# Mutating an antibody against a plant UBX domain

The starting design is an antibody Fv that sits against a helix and neighbouring loops in the UBX domain of Arabidopsis thaliana putative plant UBX domain-containing protein 15. All structures and outcomes here are computed predictions, plausible but untested by experiment.

Target: DRSVVCSISVRFPNGRRKQRKFLKSEPVQLLWSFCYSHMDESDNKAFKLVQAIPGASKTLDYGAEASFDQYGIANSIISVT

Starting design: VH: QVQLQESGPGLVKPSETLSLTCTVSGFSVSDNNWHWVRQAPGKGLEWLGVISTSGSTYYNTPFTSRLTISVDTSKNQFSLKLSSVTAADTAVYYCAREHRDYFDHWGQGTLVTVSS VL: EIVLTQSPDFQSVTPKEKVTITCRASQSLGVSLHWYQQKPDQSPKLLIKHVSQSVSGIPSRFSGSGSGTDFTLTINSLEAEDAATYYCQQHLFKSATFGQGTKLEIK

This is the structural model for those sequences.
């Protein structure tokens, strides 16, 4: 069986938006590295990854070993705050 | 500018505890994750562990029973204790600052020799 | 545990030649793969971050490439000062791992 692809849309503080495809079976932590590589070099402050859910928001745990599917964020929009 | 400086005894007896301190200047120790890395003579870099901004620690598997990393915010320092040392623990010890997921600043390293 | 395997362990090289060093990971790293240079009796120095991104103060002859589990550091037109040991490093999760190192010597 082949892994199913999901798409994550990321909104950055500077207004940029990027989309990246991942395998649903890949660890969510790959999203963090993707975001790091797109952040301004001069920004030394920690940031959060936040999934916007209707009526709420969910902050993603750094360092989790769960896959995109297990964590429940496949095909999500994520904000860097 | 951020600078890191390792300090501690250069000679430690077998079975005793190796104790090192990294003094951080130009940046607050509470705002980053901090790592210890060592290098035995003629060998490669070996990651030892990290202390995070939350105070959580994570250690390389071979060291989980012997290694303690801690922070002293009043002195802007973080420290390493490695218990029950043997000659195999002889190495240059480096402290390093994590930026995002890479190490952007390193101390100059300090040689610790384990010998009777 | 994520293991990084570098190739070659050692290479004797001629100035002005192109040099490639490879790093293979035991699992996919995305972009969490970085390269460091260590000259004799010195601390490691960050050379390339996130697979292929340049670092301020590093000569443009150094470049990185790769994806997934296979990564390469390239030195275009090697200079004598590039004699050093090179390490790849991953930091995908809470722990980090270094490759075993590749030592370059100049003929």
């Amino acid at each position: 069986d082949r892994s199913v692809v999901c798409s994550i849309s990321v909104r950055f503080p500077n207004g940029r938006r990027k989309q990246r495809k991942f395998l649903k079976s890949e660890p969510v932590q790959l999203l963090w590295s993707f975001c790091y590589s797109h952040m301004d070099e001069s920004d030394n402050k920690a940031f959060k990854l936040v999934q916007a859910i209707p009526g709420a928001s969910k902050t993603l745990d750094y360092g989790a070993e769960a896959s995109f599917d297990q964590y429940g964020i496949a095909n999500s929009i994520i904000s860097v705050t | 500018q951020v600078q890191l400086q390792e300090s501690g005894p250069g000679l430690v007896k077998p079975s005793e505890t190796l104790s090192l301190t990294c003094t951080v200047s130009g940046f607050s120790v509470s705002d980053n994750n901090w790592h210890w890395v060592r290098q035995a003579p003629g060998k490669g870099l070996e990651w030892l562990g990290v202390i995070s901004t939350s105070g959580s620690t994570y250690y390389n598997t071979p060291f989980t029973s012997r290694l303690t990393i801690s922070v002293d915010t009043s002195k802007n320092q973080f420290s390493l204790k490695l218990s029950s040392v043997t000659a195999a623990d002889t190495a240059v010890y480096y402290c390093a600052r994590e930026h995002r997921d890479y190490f952007d600043h390193w101390g100059q390293g300090t040689l610790v020799t384990v010998s009777s | 545990e994520i293991v990084l395997t570098q190739s070659p362990d050692f290479q004797s090289v001629t100035p002005k030649e192109k040099v490639t060093i490879t790093c293979r990971a035991s699992q996919s790293l995305g972009v969490s793969l970085h390269w460091y240079q260590q000259k004799p009796d010195q601390s490691p120095k960050l050379l390339i971050k996130h697979v292929s991104q340049s670092v301020s103060g590093i000569p443009s002859r150094f470049s990185g490439s790769g994806s997934g589990t296979d990564f390469t550091l390239t030195i275009n037109s090697l200079e004598a000062e590039d004699a050093a040991t090179y390490y790849c490093q991953q930091h995908l999760f809470k722990s980090a791992t270094f490759g075993q190192g590749t030592k370059l010597e100049i003929k």

Numbering is sequential along each chain. Antibody residues are marked heavy or light; all others belong to the target.

The light chain covers the helix from Gln29 to Ser37, while the third heavy-chain binding loop meets Tyr36 and the loop from Met39 to Asn44. Each mutant is made from the parent, the best design so far.

## Heavy histidine 99 to arginine

Problem: Heavy His99 rests against Asn44. Is predicted binding preserved, improved or reduced by this mutation?

Solution: Preserved, and the parent stays. Arginine hydrogen-bonds to Asn44 and the Glu41 backbone, but heavy Arg100 loses two backbone bonds, perhaps cancelling the gain.

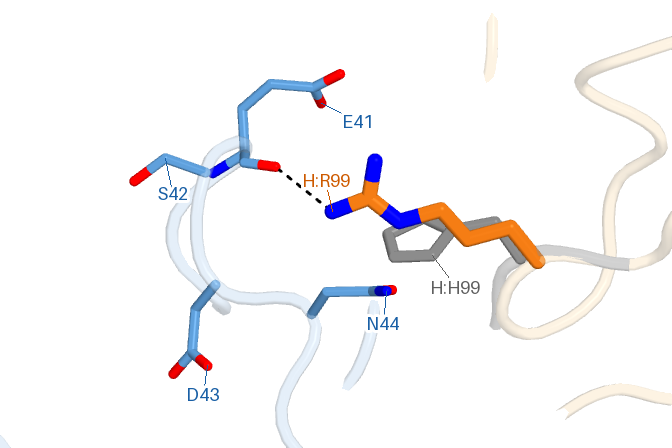
Heavy histidine 99 (gray) to arginine (orange), with target Glu41 to Asn44 (blue). Dashes in these pictures mark polar contacts in a single prediction; the text follows the consensus of the predictions, so the two can differ.

## Light valine 31 to threonine, lysine 49 to histidine and glutamine 53 to histidine

Problem: Light Val31 touches Ser33, light Lys49 forms a salt bridge with Glu41, and light Gln53 bonds to the Ser37 backbone. Would this mutant outcompete the parent?

Solution: No, it is predicted to lose. Its placement is uncertain, though losing the salt bridge may contribute.

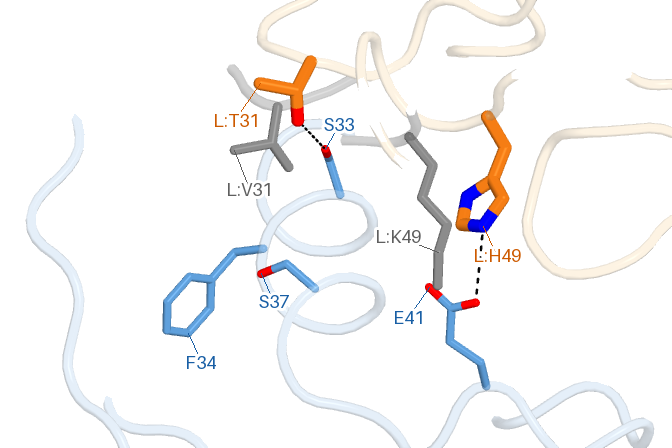
Light valine 31 to threonine and lysine 49 to histidine, with Ser33 and Glu41.

## Light leucine 29 to valine, glutamine 53 to threonine and phenylalanine 93 to tyrosine

Problem: Light Leu29 grazes Leu30, light Gln53 bonds to Ser37, and light Phe93 lies against Pro27, Gln29 and Glu65. Should I prioritize this mutant?

Solution: No, predicted binding falls. No reliable arrangement emerges; threonine may be too short to reach Ser37.

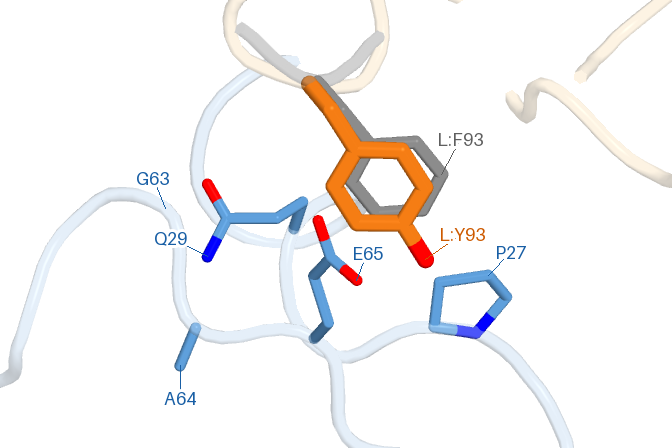
Light phenylalanine 93 to tyrosine, with Pro27, Gln29 and Glu65.

## Heavy aspartate 101 to histidine; light serine 28 to methionine

Problem: Heavy Asp101 touches Tyr36, and light Ser28 skims Glu26 and Leu30. Which binds more tightly, mutant or parent?

Solution: The parent, by a wide predicted margin. The mutant cannot be placed reliably, so contacts offer no explanation.

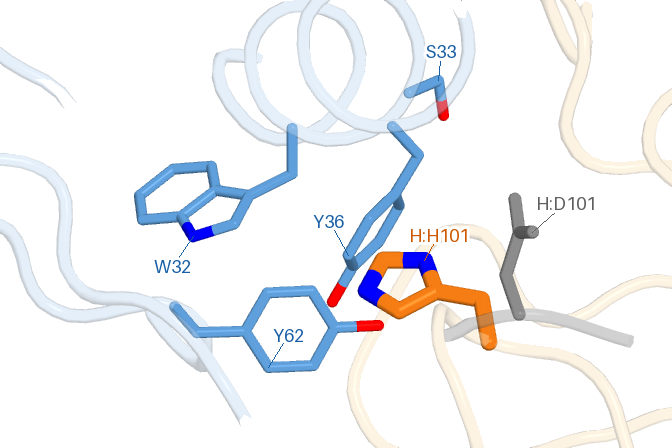
Heavy aspartate 101 to histidine, with Ser33 and Tyr36.

## Heavy serine 52 to lysine; light serine 32 to asparagine

Problem: Heavy Ser52 makes no lasting contact, and light Ser32 only brushes Ser33. Does this mutant bind less well than the parent?

Solution: No, it is predicted to bind far better and becomes the parent. Light Asn32 and heavy Asp101 both gain hydrogen bonds to Ser33, while heavy Lys52 finds no steady partner. The longer amide may reach the target's hydroxyl more easily, but neither mutation is tested alone.

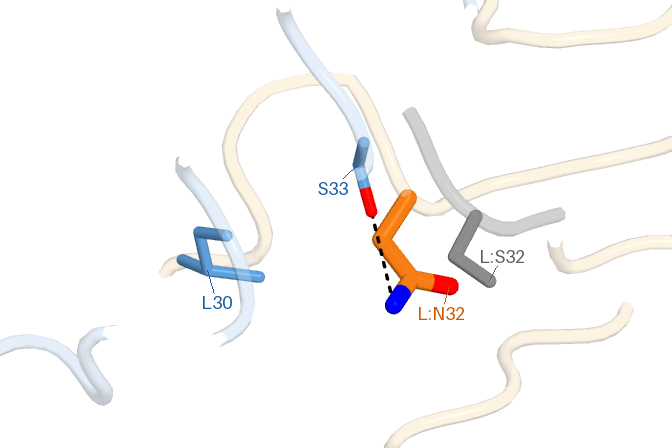
Light serine 32 to asparagine, with Leu30 and Ser33.

## Light histidine 50 to methionine

Problem: Light His50 lies against Tyr36 and Ser37. Is predicted binding preserved, improved or reduced?

Solution: Greatly reduced. Methionine keeps only Tyr36, and heavy His99 and heavy Asp101 lose hydrogen bonds. A flat, polar ring probably seats this helix better than a flexible, greasy chain.

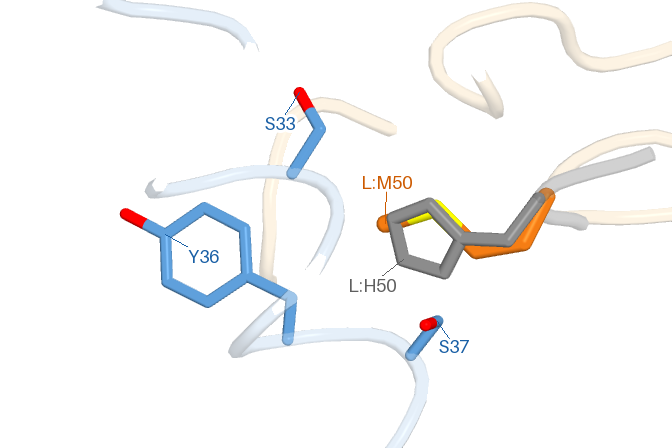
Light histidine 50 to methionine, with Tyr36 and Ser37.

## Heavy threonine 53 to serine and histidine 99 to arginine; light valine 55 to alanine

Problem: Heavy Thr53 has no steady partner, heavy His99 contacts Glu41 and Asn44, and light Val55 grazes Glu41. Would this mutant outcompete the parent?

Solution: Plausibly yes; a slight predicted gain makes it the parent. Heavy Arg99 bonds to Asn44 and the Glu41 and Asp43 backbones, while the other two new residues lack steady contacts. Arginine's several hydrogen-bond donors may suit this loop, although alone it was neutral earlier.

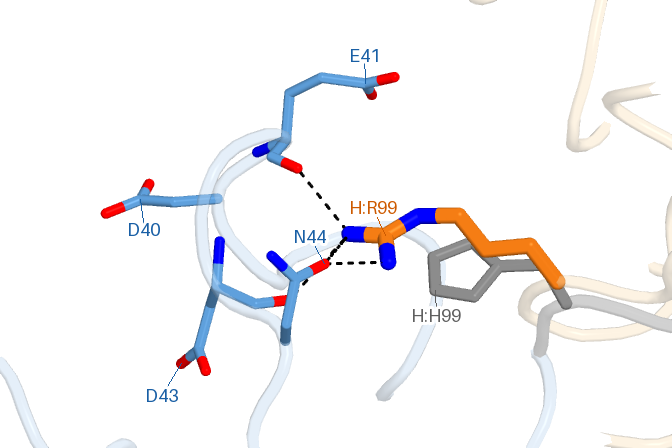
Heavy histidine 99 to arginine, with Glu41, Asp43 and Asn44.

## Heavy serine 54 to aspartate

Problem: Heavy Ser54 makes no lasting contact. Should I prioritize this mutation?

Solution: No particular reason; predicted binding is unchanged, and the parent stays. The new charge is probably too distant to matter.

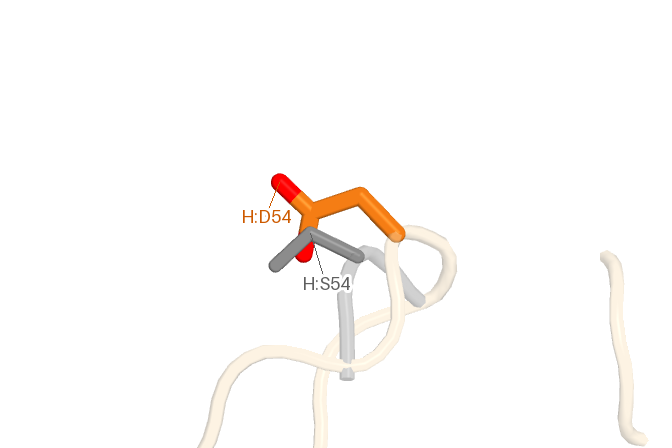
Heavy serine 54 to aspartate, with no target residue nearby.

## Heavy arginine 100 to isoleucine; light glycine 30 to valine and phenylalanine 93 to asparagine

Problem: Heavy Arg100 touches Tyr36 and bonds to the Met39, Asp40 and Asp43 backbones. Light Gly30 skims Arg20 and Leu30; light Phe93 covers Pro27, Gln29 and Glu65. Does mutant or parent bind more tightly?

Solution: The parent is predicted to, by far. The antibody shifts: heavy Ile100 meets Trp32, Tyr36 and Phe47, light Val30 presses on Arg20 and Leu30, and light Asn93 keeps only Gln29. The new hydrophobic contacts apparently cannot replace the lost loop bonds and aromatic packing.

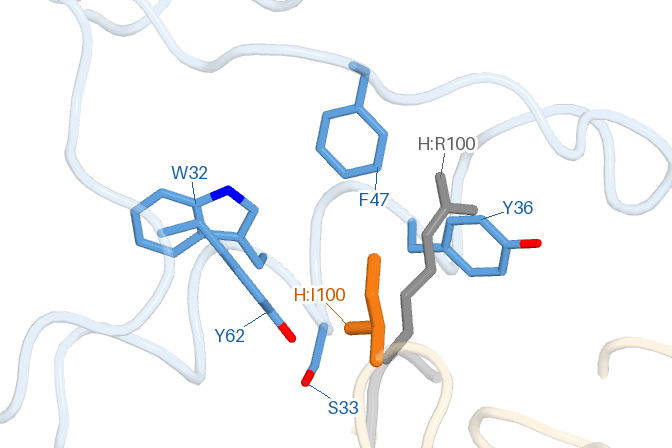
Heavy arginine 100 to isoleucine, with Trp32, Tyr36 and Phe47, the parent overlaid on the new pose.

## Heavy lysine 52 to serine and arginine 99 to histidine; light asparagine 32 to serine

Problem: Heavy Lys52 grazes Tyr62, heavy Arg99 bonds to Glu41, Asp43 and Asn44, and light Asn32 bonds to Ser33. Does this mutant bind less well?

Solution: Yes, predicted binding weakens. Heavy His99 keeps only the Glu41 bond, light Ser32 hardly reaches Ser33, and heavy Ser52 has no steady partner. Lost polar contacts may add up, but no single reversal is isolated.

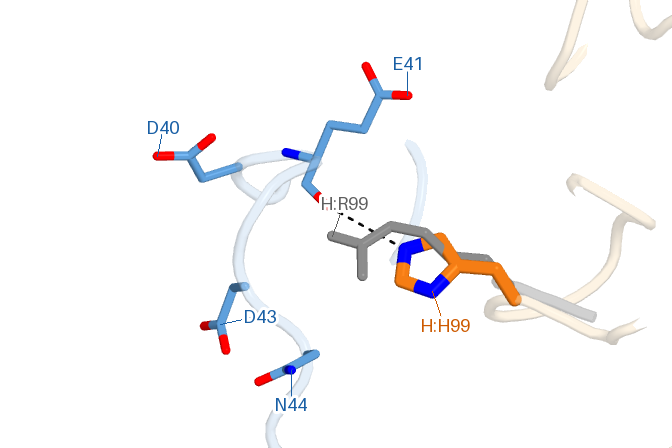
Heavy arginine 99 to histidine, with Glu41, Asp43 and Asn44.

## Heavy arginine 99 to tyrosine; light valine 31 to leucine and alanine 55 to valine

Problem: Heavy Arg99 holds the Glu41 loop, light Val31 touches Ser33, and light Ala55 lacks steady contact. Is predicted binding preserved, improved or reduced?

Solution: Reduced. Heavy Tyr99 meets Ser42 and Lys45, light Leu31 adds Arg20 and Phe34, and light Val55 adds nothing lasting. The extra bulk may displace heavy Arg100, which loses its Met39 and Asp43 bonds.

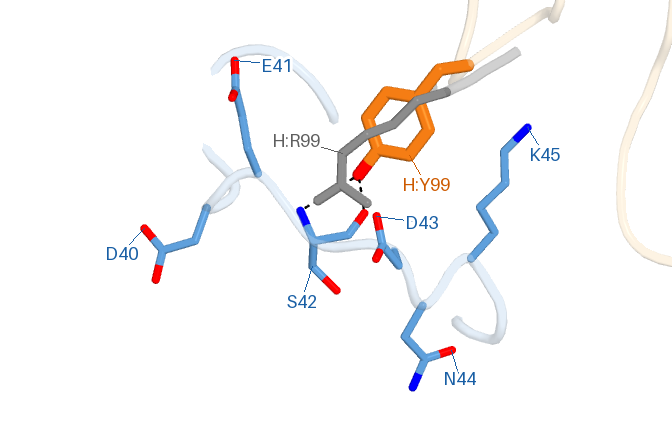
Heavy arginine 99 to tyrosine, with Asp40 to Lys45.

## Heavy arginine 99 to histidine; light serine 28 to asparagine and histidine 50 to isoleucine

Problem: Heavy Arg99 holds the Glu41 loop, light Ser28 bonds to Glu26, and light His50 meets Tyr36 and Ser37. Would this mutant outcompete the parent?

Solution: No, it is expected to lose badly. Its placement is unresolved. Removing light His50 is a reasonable suspect, given the methionine result.

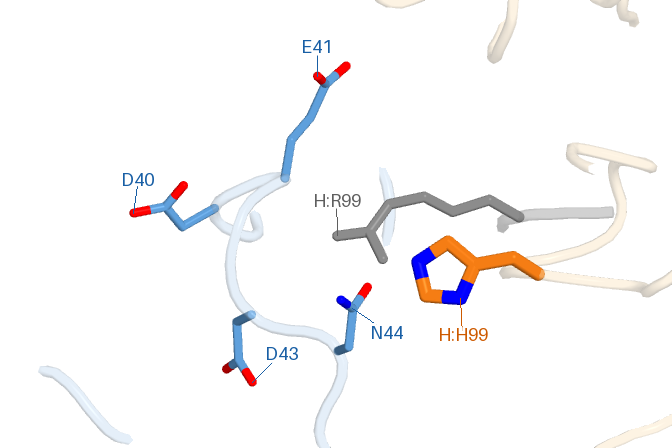
Heavy arginine 99 to histidine, with Asp40, Glu41, Asp43 and Asn44.

## Heavy arginine 99 to phenylalanine; light asparagine 32 to serine

Problem: Heavy Arg99 bonds to the Glu41 loop, and light Asn32 to Ser33. Should I prioritize this mutant?

Solution: No particular reason; predicted binding is similar, so the parent stays. Heavy Phe99 rests on Glu41 and Asn44, while light Ser32 only brushes Ser33. Packing may compensate for the lost hydrogen bonds, so neither old residue appears indispensable.

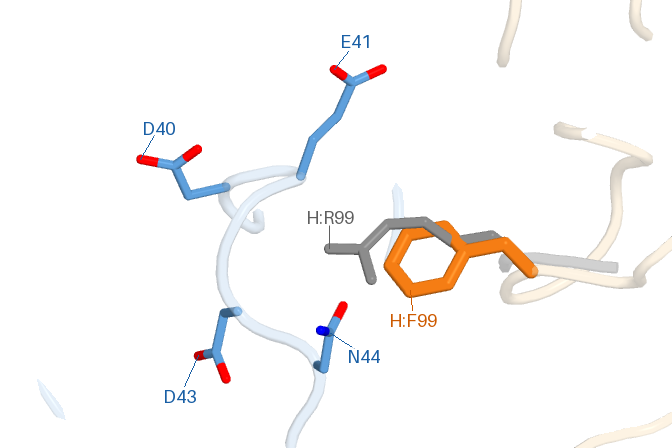
Heavy arginine 99 to phenylalanine, with Glu41 and Asn44.

## Heavy glutamate 98 to leucine

Problem: Heavy Glu98 makes no lasting target contact. Which binds more tightly, mutant or parent?

Solution: The mutant is predicted to, and it becomes the parent. Leucine also lacks steady contact, but heavy Asp101 regains its Ser33 bond. The effect seems indirect, perhaps from reshaping the binding loop or removing negative charge facing an acidic region.

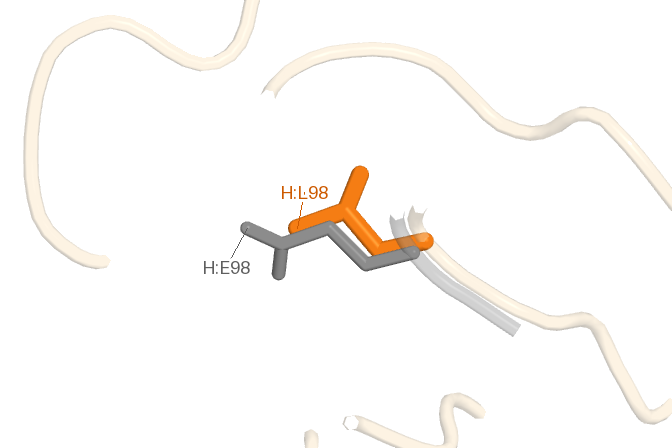
Heavy glutamate 98 to leucine, with no target residue nearby.

## Heavy aspartate 101 to leucine

Problem: Heavy Asp101 bonds to Ser33 and touches Tyr36. Does this mutant bind less well?

Solution: Yes, predicted binding falls sharply. Leucine touches both residues, but its side chain cannot hydrogen-bond, and heavy Arg99 and heavy Arg100 lose their Asp43 bonds. This spot probably prefers a small hydrogen-bond acceptor.

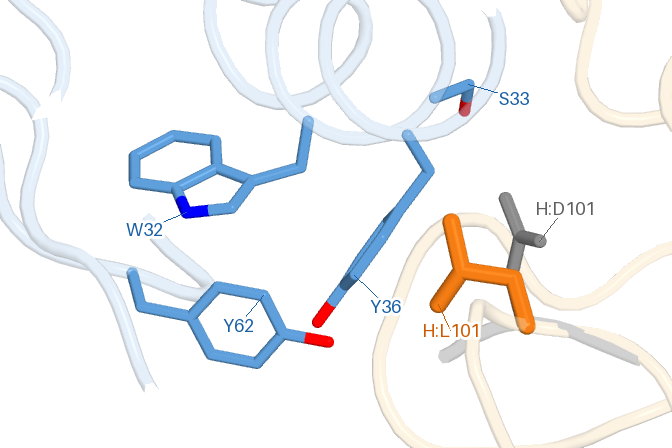
Heavy aspartate 101 to leucine, with Ser33 and Tyr36.

## The resulting design

The best design carries heavy serine 52 to lysine, threonine 53 to serine, glutamate 98 to leucine and histidine 99 to arginine, plus light serine 32 to asparagine and valine 55 to alanine. It is predicted to bind far better than the start, through a confidently modelled interface.

Final design: VH: QVQLQESGPGLVKPSETLSLTCTVSGFSVSDNNWHWVRQAPGKGLEWLGVIKSSGSTYYNTPFTSRLTISVDTSKNQFSLKLSSVTAADTAVYYCARLRRDYFDHWGQGTLVTVSS VL: EIVLTQSPDFQSVTPKEKVTITCRASQSLGVNLHWYQQKPDQSPKLLIKHVSQSASGIPSRFSGSGSGTDFTLTINSLEAEDAATYYCQQHLFKSATFGQGTKLEIK

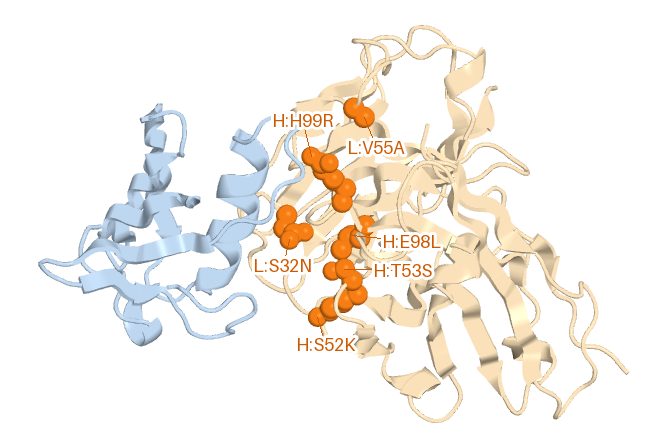
The final complex, with the target pale blue, the antibody pale orange and mutated side chains as orange spheres.

## What this target wants

Along the helix, the predictions favor compact polar partners for Ser33, Tyr36 and Ser37: above all heavy Asp101 and light His50, with light Asn32 possibly helping. At the acidic loop they favor hydrogen-bond donors and positive charge, as in heavy Arg100 and light Lys49. They also favor keeping light Gln53 on Ser37 and the ring of light Phe93 near Pro27, though these last four residues change only alongside others.

Heavy position 99 tolerates histidine, arginine or, in one combination, phenylalanine, and heavy position 98 prefers leucine to glutamate. The predictions argue against greasy replacements for polar residues facing the helix, even when they still touch the target.